An arginine that offers both a strand backbone to pair with and a positive charge to match is the most distinctive residue of this site on Immunity protein 50 from Pseudomonas. The site spans two target strands and their adjoining loops, and the design facing it is a 64-residue minibinder.

Target sequence: MRPLEMSFEGIEKLSIIPDFDFYNLNLVLGLSLQRENMGHAVDTYRVTLEMLYESEQSAFEVVLEFTGVRRLVVPDVCGSFYLSEVEVDDVSADQLEGVKYSLKDYGGTGFEVLAREFSVVSCKQNL

Starting binder: MKLKLEELHINNRDGIVKAVFSDEDEDPEEKIEEVYPLSGSFTMETDEDGEVTVKKKFKKKPLQ

A model of the two together, with the target as the first chain:
């Protein structure tokens, strides 16, 4: 098993998926964005992605969460919210203040999230 | 009137996009909902000062 090159909250929840690779996390079942500025602080947003990870004989529902979201791009998906080349990266070195994580689809859709925090909320096998 | 983005929900199974806004300056408890088919784009960004920009482009088809 090749370990992920980065650390994030909830990484241990992915252990039920053999040889997990974000590249194979493709279908977006749902996306939610919620404003979290409940006081007088600067607005922050949370984005939650409910996604389907399919292998030849197994399917897993994976819920990802981003907080402190600075950018969300949802391109026109023409009725199919499918991301073919997902990568999650630590982008701290790119010197964007308050941004540590990037999720991007390099497969041509242009879907993108830039955020301060990233976590796996749940990972459950679909039978 | 100045609207703030409160929520966005995309349900790929039903093909529905729902956006919720508020008018924090005049009536912060009133929410404004917009519902669209899943056939457009949405971008949200914040700058270093916390200013939020929302761009949405949803295709509308003539009703028959």
């Amino acid at each position: 098993m090749r370990p992920l090159e980065m650390s994030f909250e909830g990484i241990e929840k992915l252990s039920i998926i053999p040889d997990f690779d974000f590249y194979n996390l493709n279908l977006v079942l749902g996306l939610s964005l919620q404003r979290e500025n409940m006081g007088h602080a600067v607005d922050t947003y949370r984005v939650t992605l409910e996604m389907l990870y399919e292998s030849e004989q197994s399917a897993f529902e994976v819920v990802l969460e981003f907080t402190g979201v600075r950018r969300l791009v949802v391109p026109d998906v023409c009725g199919s919210f499918y991301l073919s080349e997902v990568e999650v990266d630590d982008v701290s070195a790119d010197q964007l203040e308050g941004v540590k994580y990037s999720l991007k689809d390099y497969g041509g859709t242009g879907f993108e999230v830039l955020a301060r925090e990233f976590s796996v909320v749940s990972c459950k096998q679909n039978l | 009137m100045k609207l703030k983005l409160e929520e966005l929900h995309i349900n790929n199974r039903d093909g529905i996009v729902k956006a919720v806004f508020s008018d924090e300056d005049e009536d912060p408890e009133e929410k404004i909902e917009e519902v669209y088919p899943l056939s457009g784009s949405f971008t949200m960004e914040t700058d270093e000062d916390g200013e939020v920009t929302v761009k949405k482009k949803f295709k509308k088809k003539p009703l028959q």

All structures and outcomes described here are predictions from models, with no experimental test behind them. Initially, the binder's first strand and the following loop run along target L29 to R35, while its fourth strand pairs with target R70 to V74. Each step makes one replacement in the incumbent, the best design so far, and is judged against it.

## Step 1: E24->L

The replacement E24->L, in a binder loop, is predicted to be tolerated. The glutamate forms a salt bridge with target R35, whereas leucine makes no lasting contact with the target. This bridge appears dispensable, perhaps because binder E6 also pairs with that arginine. With nothing gained, the incumbent stays.

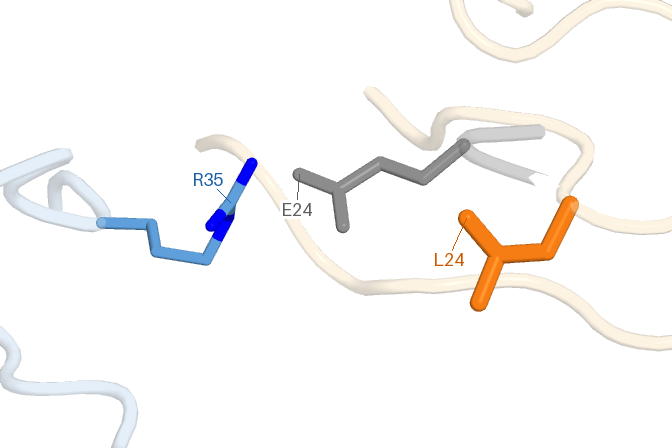
E24->L beside target R35, with the old side chain in gray, the new one in orange and target residues in blue. Only one of the repeated predictions is pictured each time, with dashes for its possible hydrogen bonds; the text goes by what most predictions agree on, which may be fewer bonds.

## Step 2: N12->D

In the loop after the binder's first strand, N12->D is predicted to be damaging and is discarded. Aspartate keeps the backbone pairing with target L29 and the packing against L29 and F81, but hydrogen-bonds to the backbone of F81 instead of V28. Binder L38 also loses its backbone bond to target G79. The asparagine amide may matter because it can donate a hydrogen bond, which a carboxylate cannot.

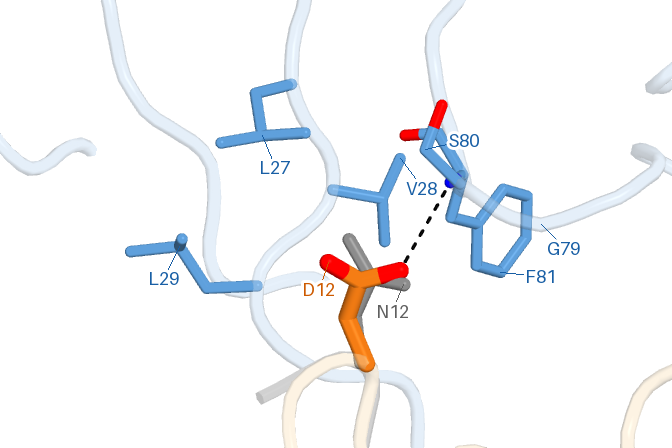
N12->D among target L27, V28, L29, G79, S80 and F81.

## Step 3: K59->R

K59->R, in a loop near the binder's end, is predicted to be tolerated. Lysine only grazes target D76, while arginine forms a salt bridge with it. The added ion pair brings no evident benefit, as often happens where water competes for charged groups, and lysine is retained.

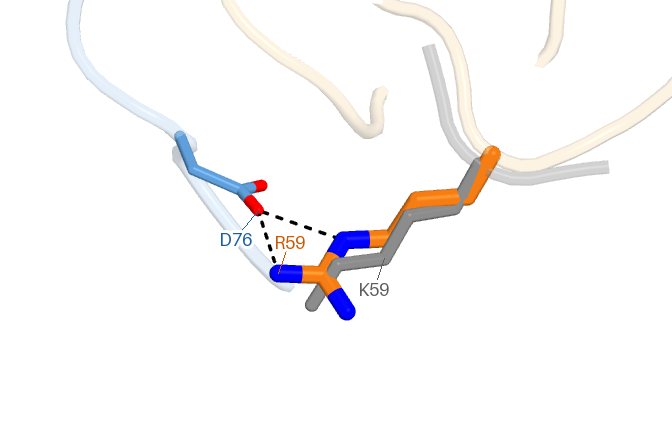
K59->R with target D76.

## Step 4: E6->F

A damaging effect is predicted for E6->F in the binder's first strand. The backbone bond to target R35 survives, but the salt bridge gives way to packing against the arginine. Binder K4 loses its bridge to target D43 and binder L5 its packing on target Y45, although binder F42 gains contact with target V74. Aromatic packing seems a poor substitute for charge pairing here, so E6 remains.

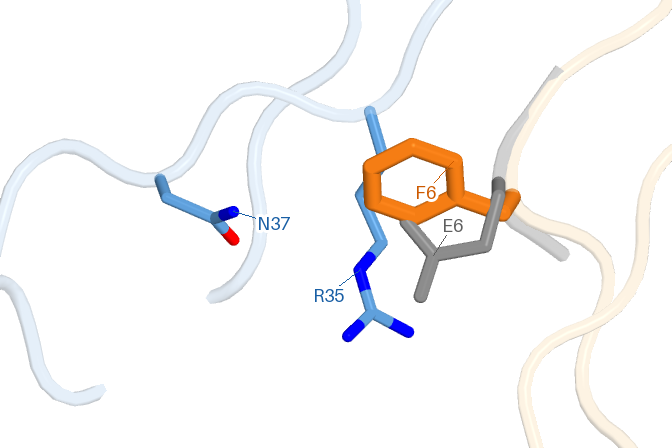
E6->F with target R35 and N37.

## Step 5: E45->Y

On the binder's fourth strand, E45->Y is predicted to be tolerated, leaving the incumbent unchanged. Glutamate forms a salt bridge with target R71, whereas tyrosine merely brushes R70 and R71. That charge pair apparently contributes little.

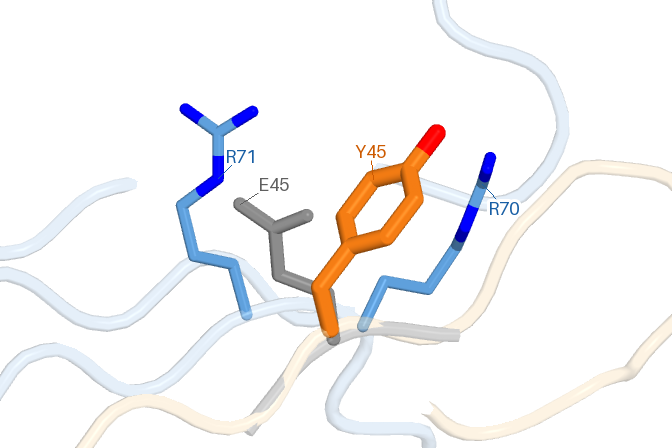
E45->Y beside target R70 and R71.

## Step 6: S41->L

S41->L, also on the fourth strand, is predicted to be damaging and is not kept. Both side chains rest against target P75. With leucine, binder F42 gains packing on target V74, but binder L38 loses its backbone bond to target G79 and binder L5 its packing on target Y45. The larger side chain may disturb how the surrounding backbone sits.

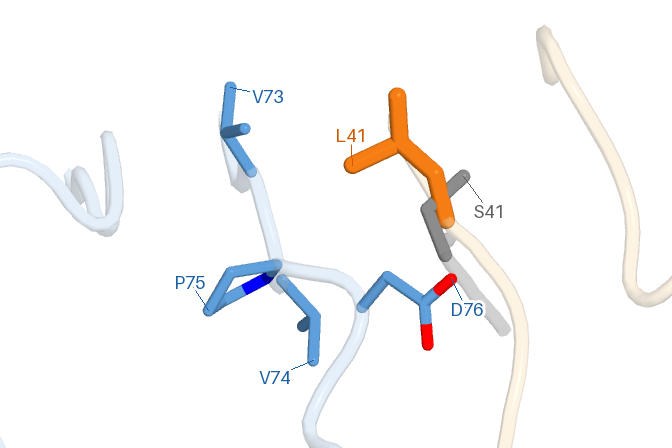
S41->L with target V73, V74, P75 and D76.

## Step 7: T46->E

The binder is predicted to tolerate T46->E, farther along the same strand. Glutamate reproduces threonine's hydrogen bonds and packing with target R70, and forms no salt bridge despite the opposite charges. The unchanged contacts fit the neutral outcome, and the incumbent stands.

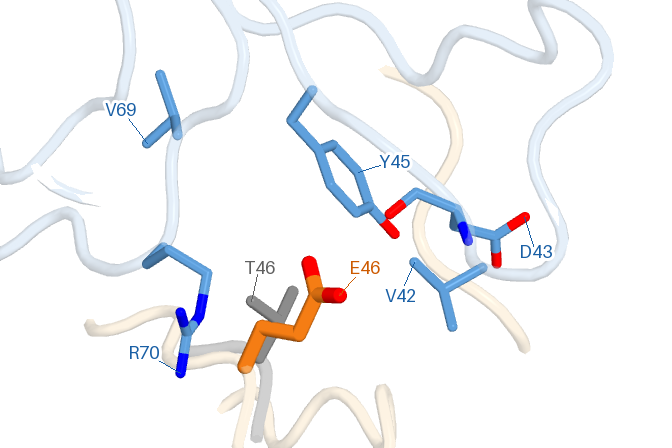
T46->E among target V42, D43, Y45, V69 and R70.

## Step 8: R13->K

The loop replacement R13->K is predicted to be tolerated and is not adopted. The arginine's salt bridge with target E50 disappears, leaving lysine in faint contact with target L29. The backbone bond between binder L38 and target G79 also goes, which suggests that its loss alone does not explain steps 2 and 6.

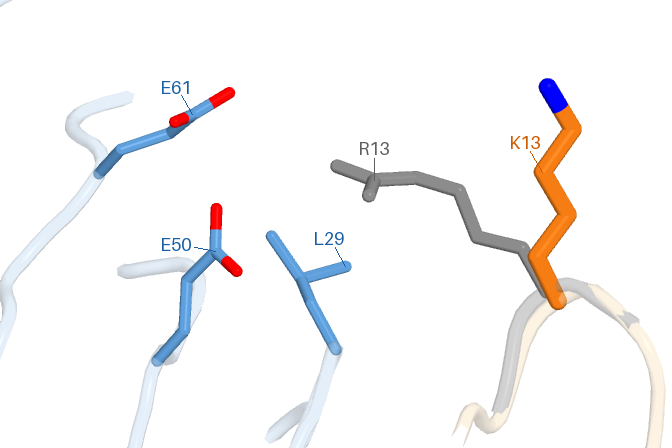
R13->K with target L29, E50 and E61.

## Step 9: S39->D

In the loop preceding the binder's fourth strand, S39->D is predicted to be advantageous. Serine and aspartate alike make only marginal contact with target D76, so the direct contacts do not explain the gain. An effect on the loop's conformation is possible. The design carrying D39 becomes the incumbent.

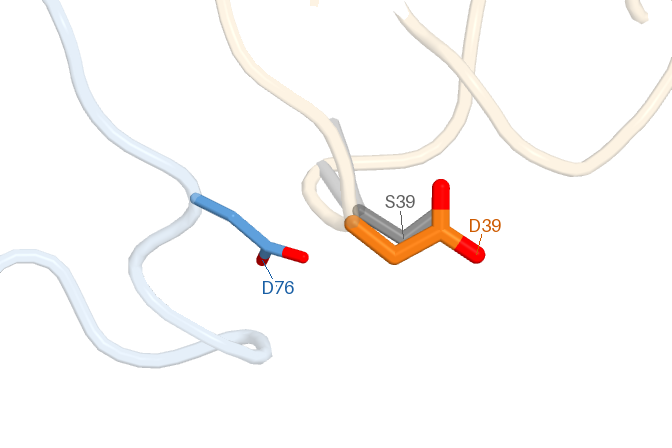
S39->D beside target D76.

## Step 10: T46->V

T46->V is predicted to be severely damaging and is dropped. Threonine pairs its backbone with target R70 and packs against it; valine does neither, lying against target Y45 instead. Binder E45 loses packing on target R71, and binder N12 loses a hydrogen bond it makes to target F81 in the incumbent. Since valine resembles threonine in shape and glutamate is tolerated, polarity here probably helps keep the fourth strand in place.

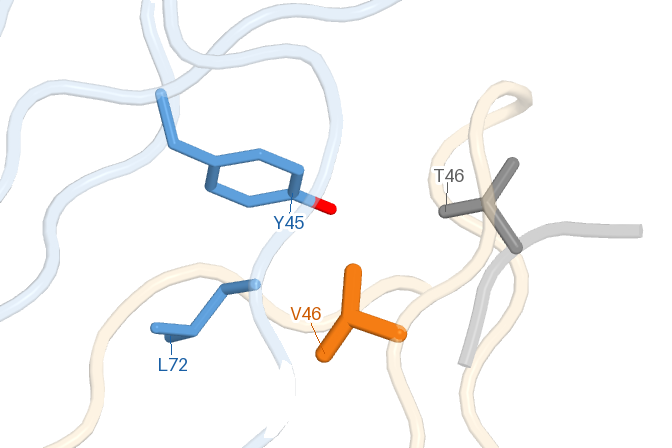
T46->V with target Y45 and L72, the old binder superimposed on the new pose.

## Step 11: M44->F

For M44->F, in the middle of the fourth strand, the prediction is strongly damaging. Methionine packs against target Y45 and L72 and pairs with the L72 backbone. Phenylalanine pairs and packs with target V74 instead, while binder K4 and L5 lose their packing on target D43 and Y45. The change of partner suggests that the rigid ring forces the strand out of register. M44 stays.

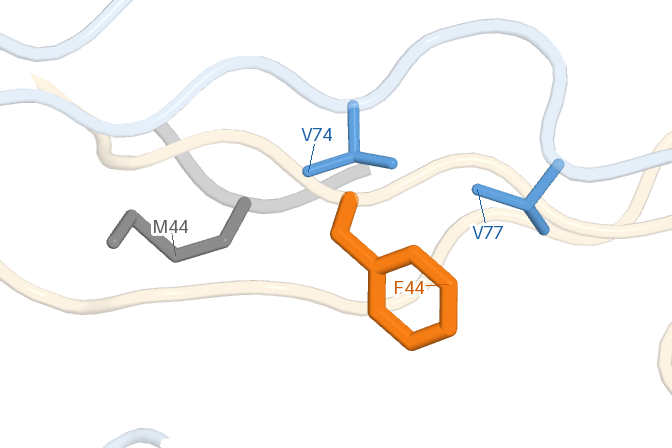
M44->F with target V74 and V77, the old binder overlaid on the new pose.

## Step 12: E6->L

E6->L, in the first strand, is predicted to be highly damaging and is set aside. Leucine keeps the backbone bond to target R35 but cannot form the salt bridge, and the binder shifts. Binder K4 parts from target D43, and binder L5 loses its hydrogen bond to target Y45. New hydrogen bonds to target R35, S32 and V77 do not compensate, suggesting that the glutamate's charge helps position the strand.

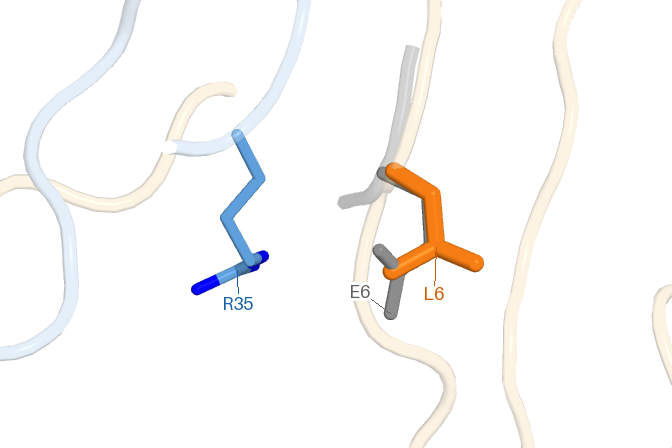
E6->L beside target R35.

## Step 13: S41->D

The fourth-strand replacement S41->D is predicted to be damaging. Aspartate exchanges serine's packing on target P75 for a hydrogen bond to the backbone of target D76, bringing its charge near an acidic residue. Repulsion may contribute, but as leucine is also unfavorable, a preference for a small side chain is the simpler inference. Serine is retained.

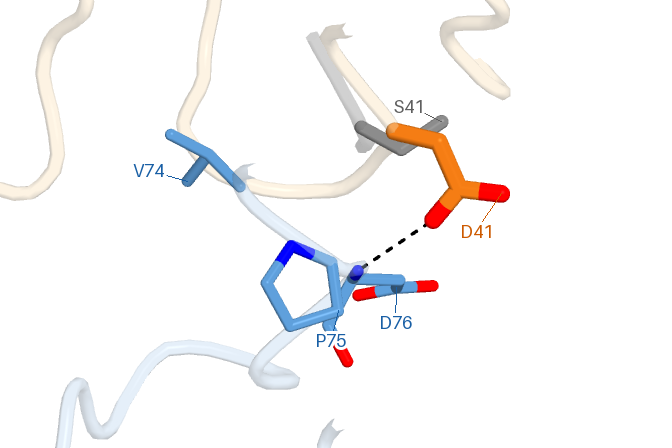
S41->D with target V74, P75 and D76.

## Step 14: E6->H

A severely damaging effect is predicted for E6->H, and the incumbent stands. Histidine retains only the backbone bond to target R35. The binder moves, its L5 losing hold of target Y45, while its R13 gains contacts with target L29 and E61 and its T43 with target D76. Phenylalanine, leucine and histidine all remove the negative charge facing R35, the likeliest common cause of their cost.

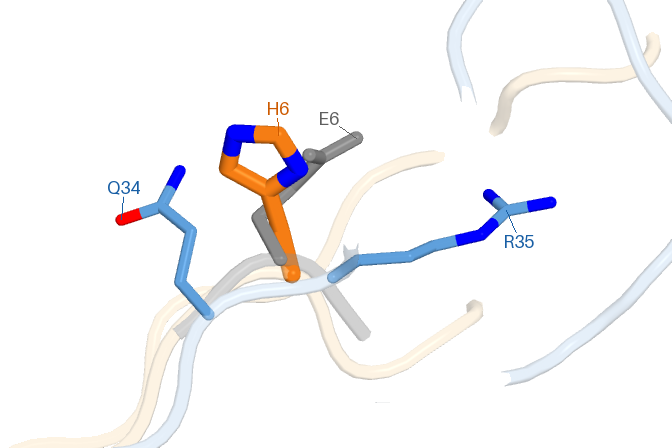
E6->H with target Q34 and R35.

## Step 15: N12->Y

The loop replacement N12->Y is predicted to be strongly damaging and is rejected. Tyrosine spreads over target V28, G30 and V77 as well as L29 and F81, but forfeits asparagine's hydrogen bonds to the V28 and F81 backbones. Binder K4, L5 and L8 lose packing, even as binder R13 gains salt bridges to target E50 and E61. Broader contact apparently cannot replace a compact, well-placed amide.

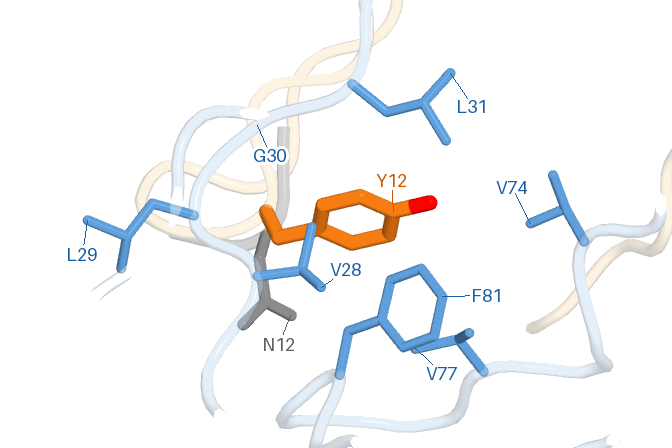
N12->Y among target V28, L29, G30, L31, V74, V77 and F81.

## Step 16: T46->Q

On the fourth strand, T46->Q is predicted to be advantageous. Glutamine preserves the backbone pairing and packing with target R70, makes a further hydrogen bond to it through the binder backbone, and reaches the backbone of target D43. Binder K4 and L8 lose packing on target D43 and L33. The long amide side chain plausibly adds a tether without displacing the strand, and Q46 joins D39 in the incumbent.

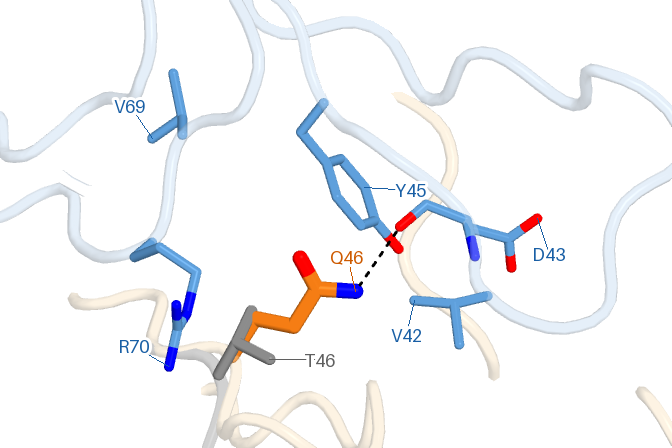
T46->Q among target V42, D43, Y45, V69 and R70.

## Step 17: M44->F

Made with Q46 now present, M44->F is again predicted to be severely damaging. Methionine's packing on target L33 and Y45 is lost, and the backbone pairing moves from target L72 to V74. Binder Q46 loses a hydrogen bond to target R70, and binder L5 and L8 lose packing, although binder E24 regains its bridge to target R35. The recurrence supports a slip in register, and methionine is kept.

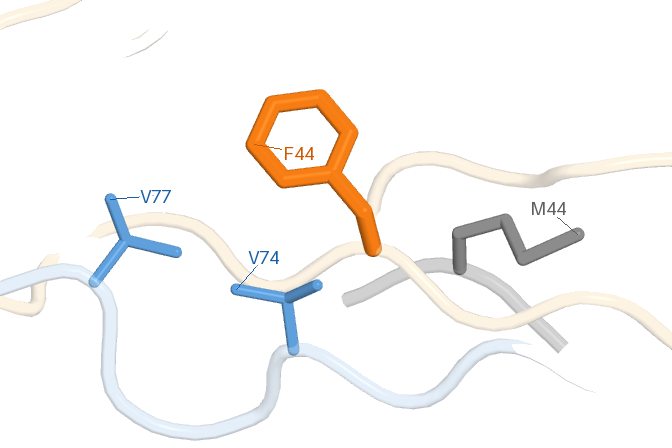
M44->F with target V74 and V77, the old binder placed on the new pose.

## Step 18: N11->S

N11->S, at the end of the binder's first strand, is predicted to be tolerated. Neither residue does more than skim target L29, consistent with a side chain that has little role in the interface. The incumbent is unchanged.

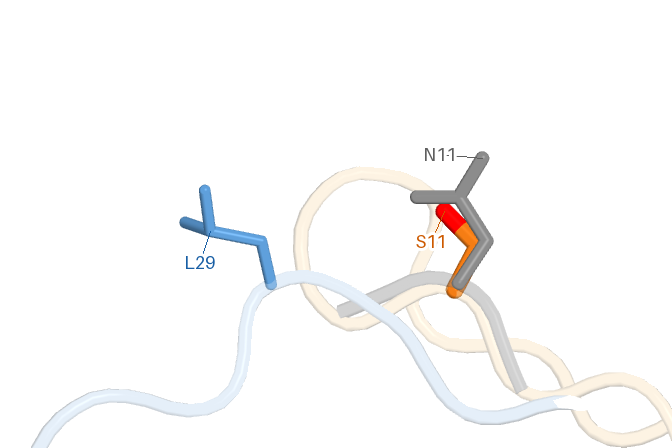
N11->S beside target L29.

## What the target favors

The best design overall carries S39->D and T46->Q. It is predicted to be far better than the starting binder, and its interface is modelled with confidence.

Final binder: MKLKLEELHINNRDGIVKAVFSDEDEDPEEKIEEVYPLDGSFTMEQDEDGEVTVKKKFKKKPLQ

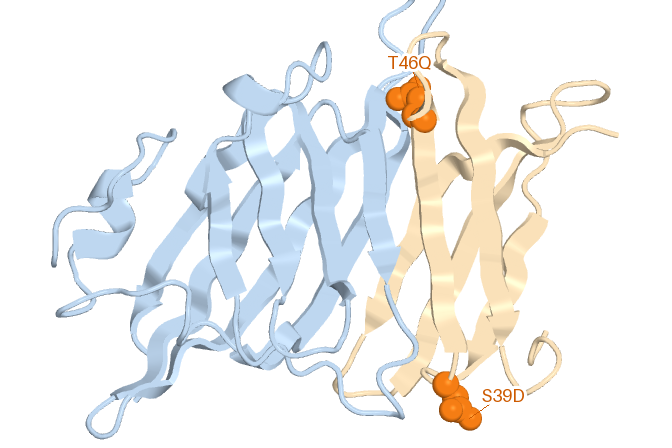
The final complex, with the target in pale blue, the binder in pale orange and the side chains that differ from the start as orange spheres.

The predictions favor a binder that pairs its backbone with both target strands and packs nonpolar side chains against them. Binder L5, L8, I10 and M44 together cover target L31, L33, Y45, V74 and F81. Of these binder positions only 44 is probed, and there flexible methionine is strongly preferred to phenylalanine.

Around this core, the models favor glutamate at binder position 6 facing target R35, asparagine at 12 bonding to the target backbone, a small serine at 41 against target P75, and glutamine at 46 linking target R70 and D43. Aspartate is preferred at 39, for reasons the contacts leave open. Binder positions 11, 13, 24, 45 and 59 accept the alternatives tried, so a salt bridge gained or lost is not by itself a guide. The predictions argue against removing the negative charge at 6, giving up the amide at 12, enlarging 41, placing an aromatic ring at 44 or using a nonpolar valine at 46.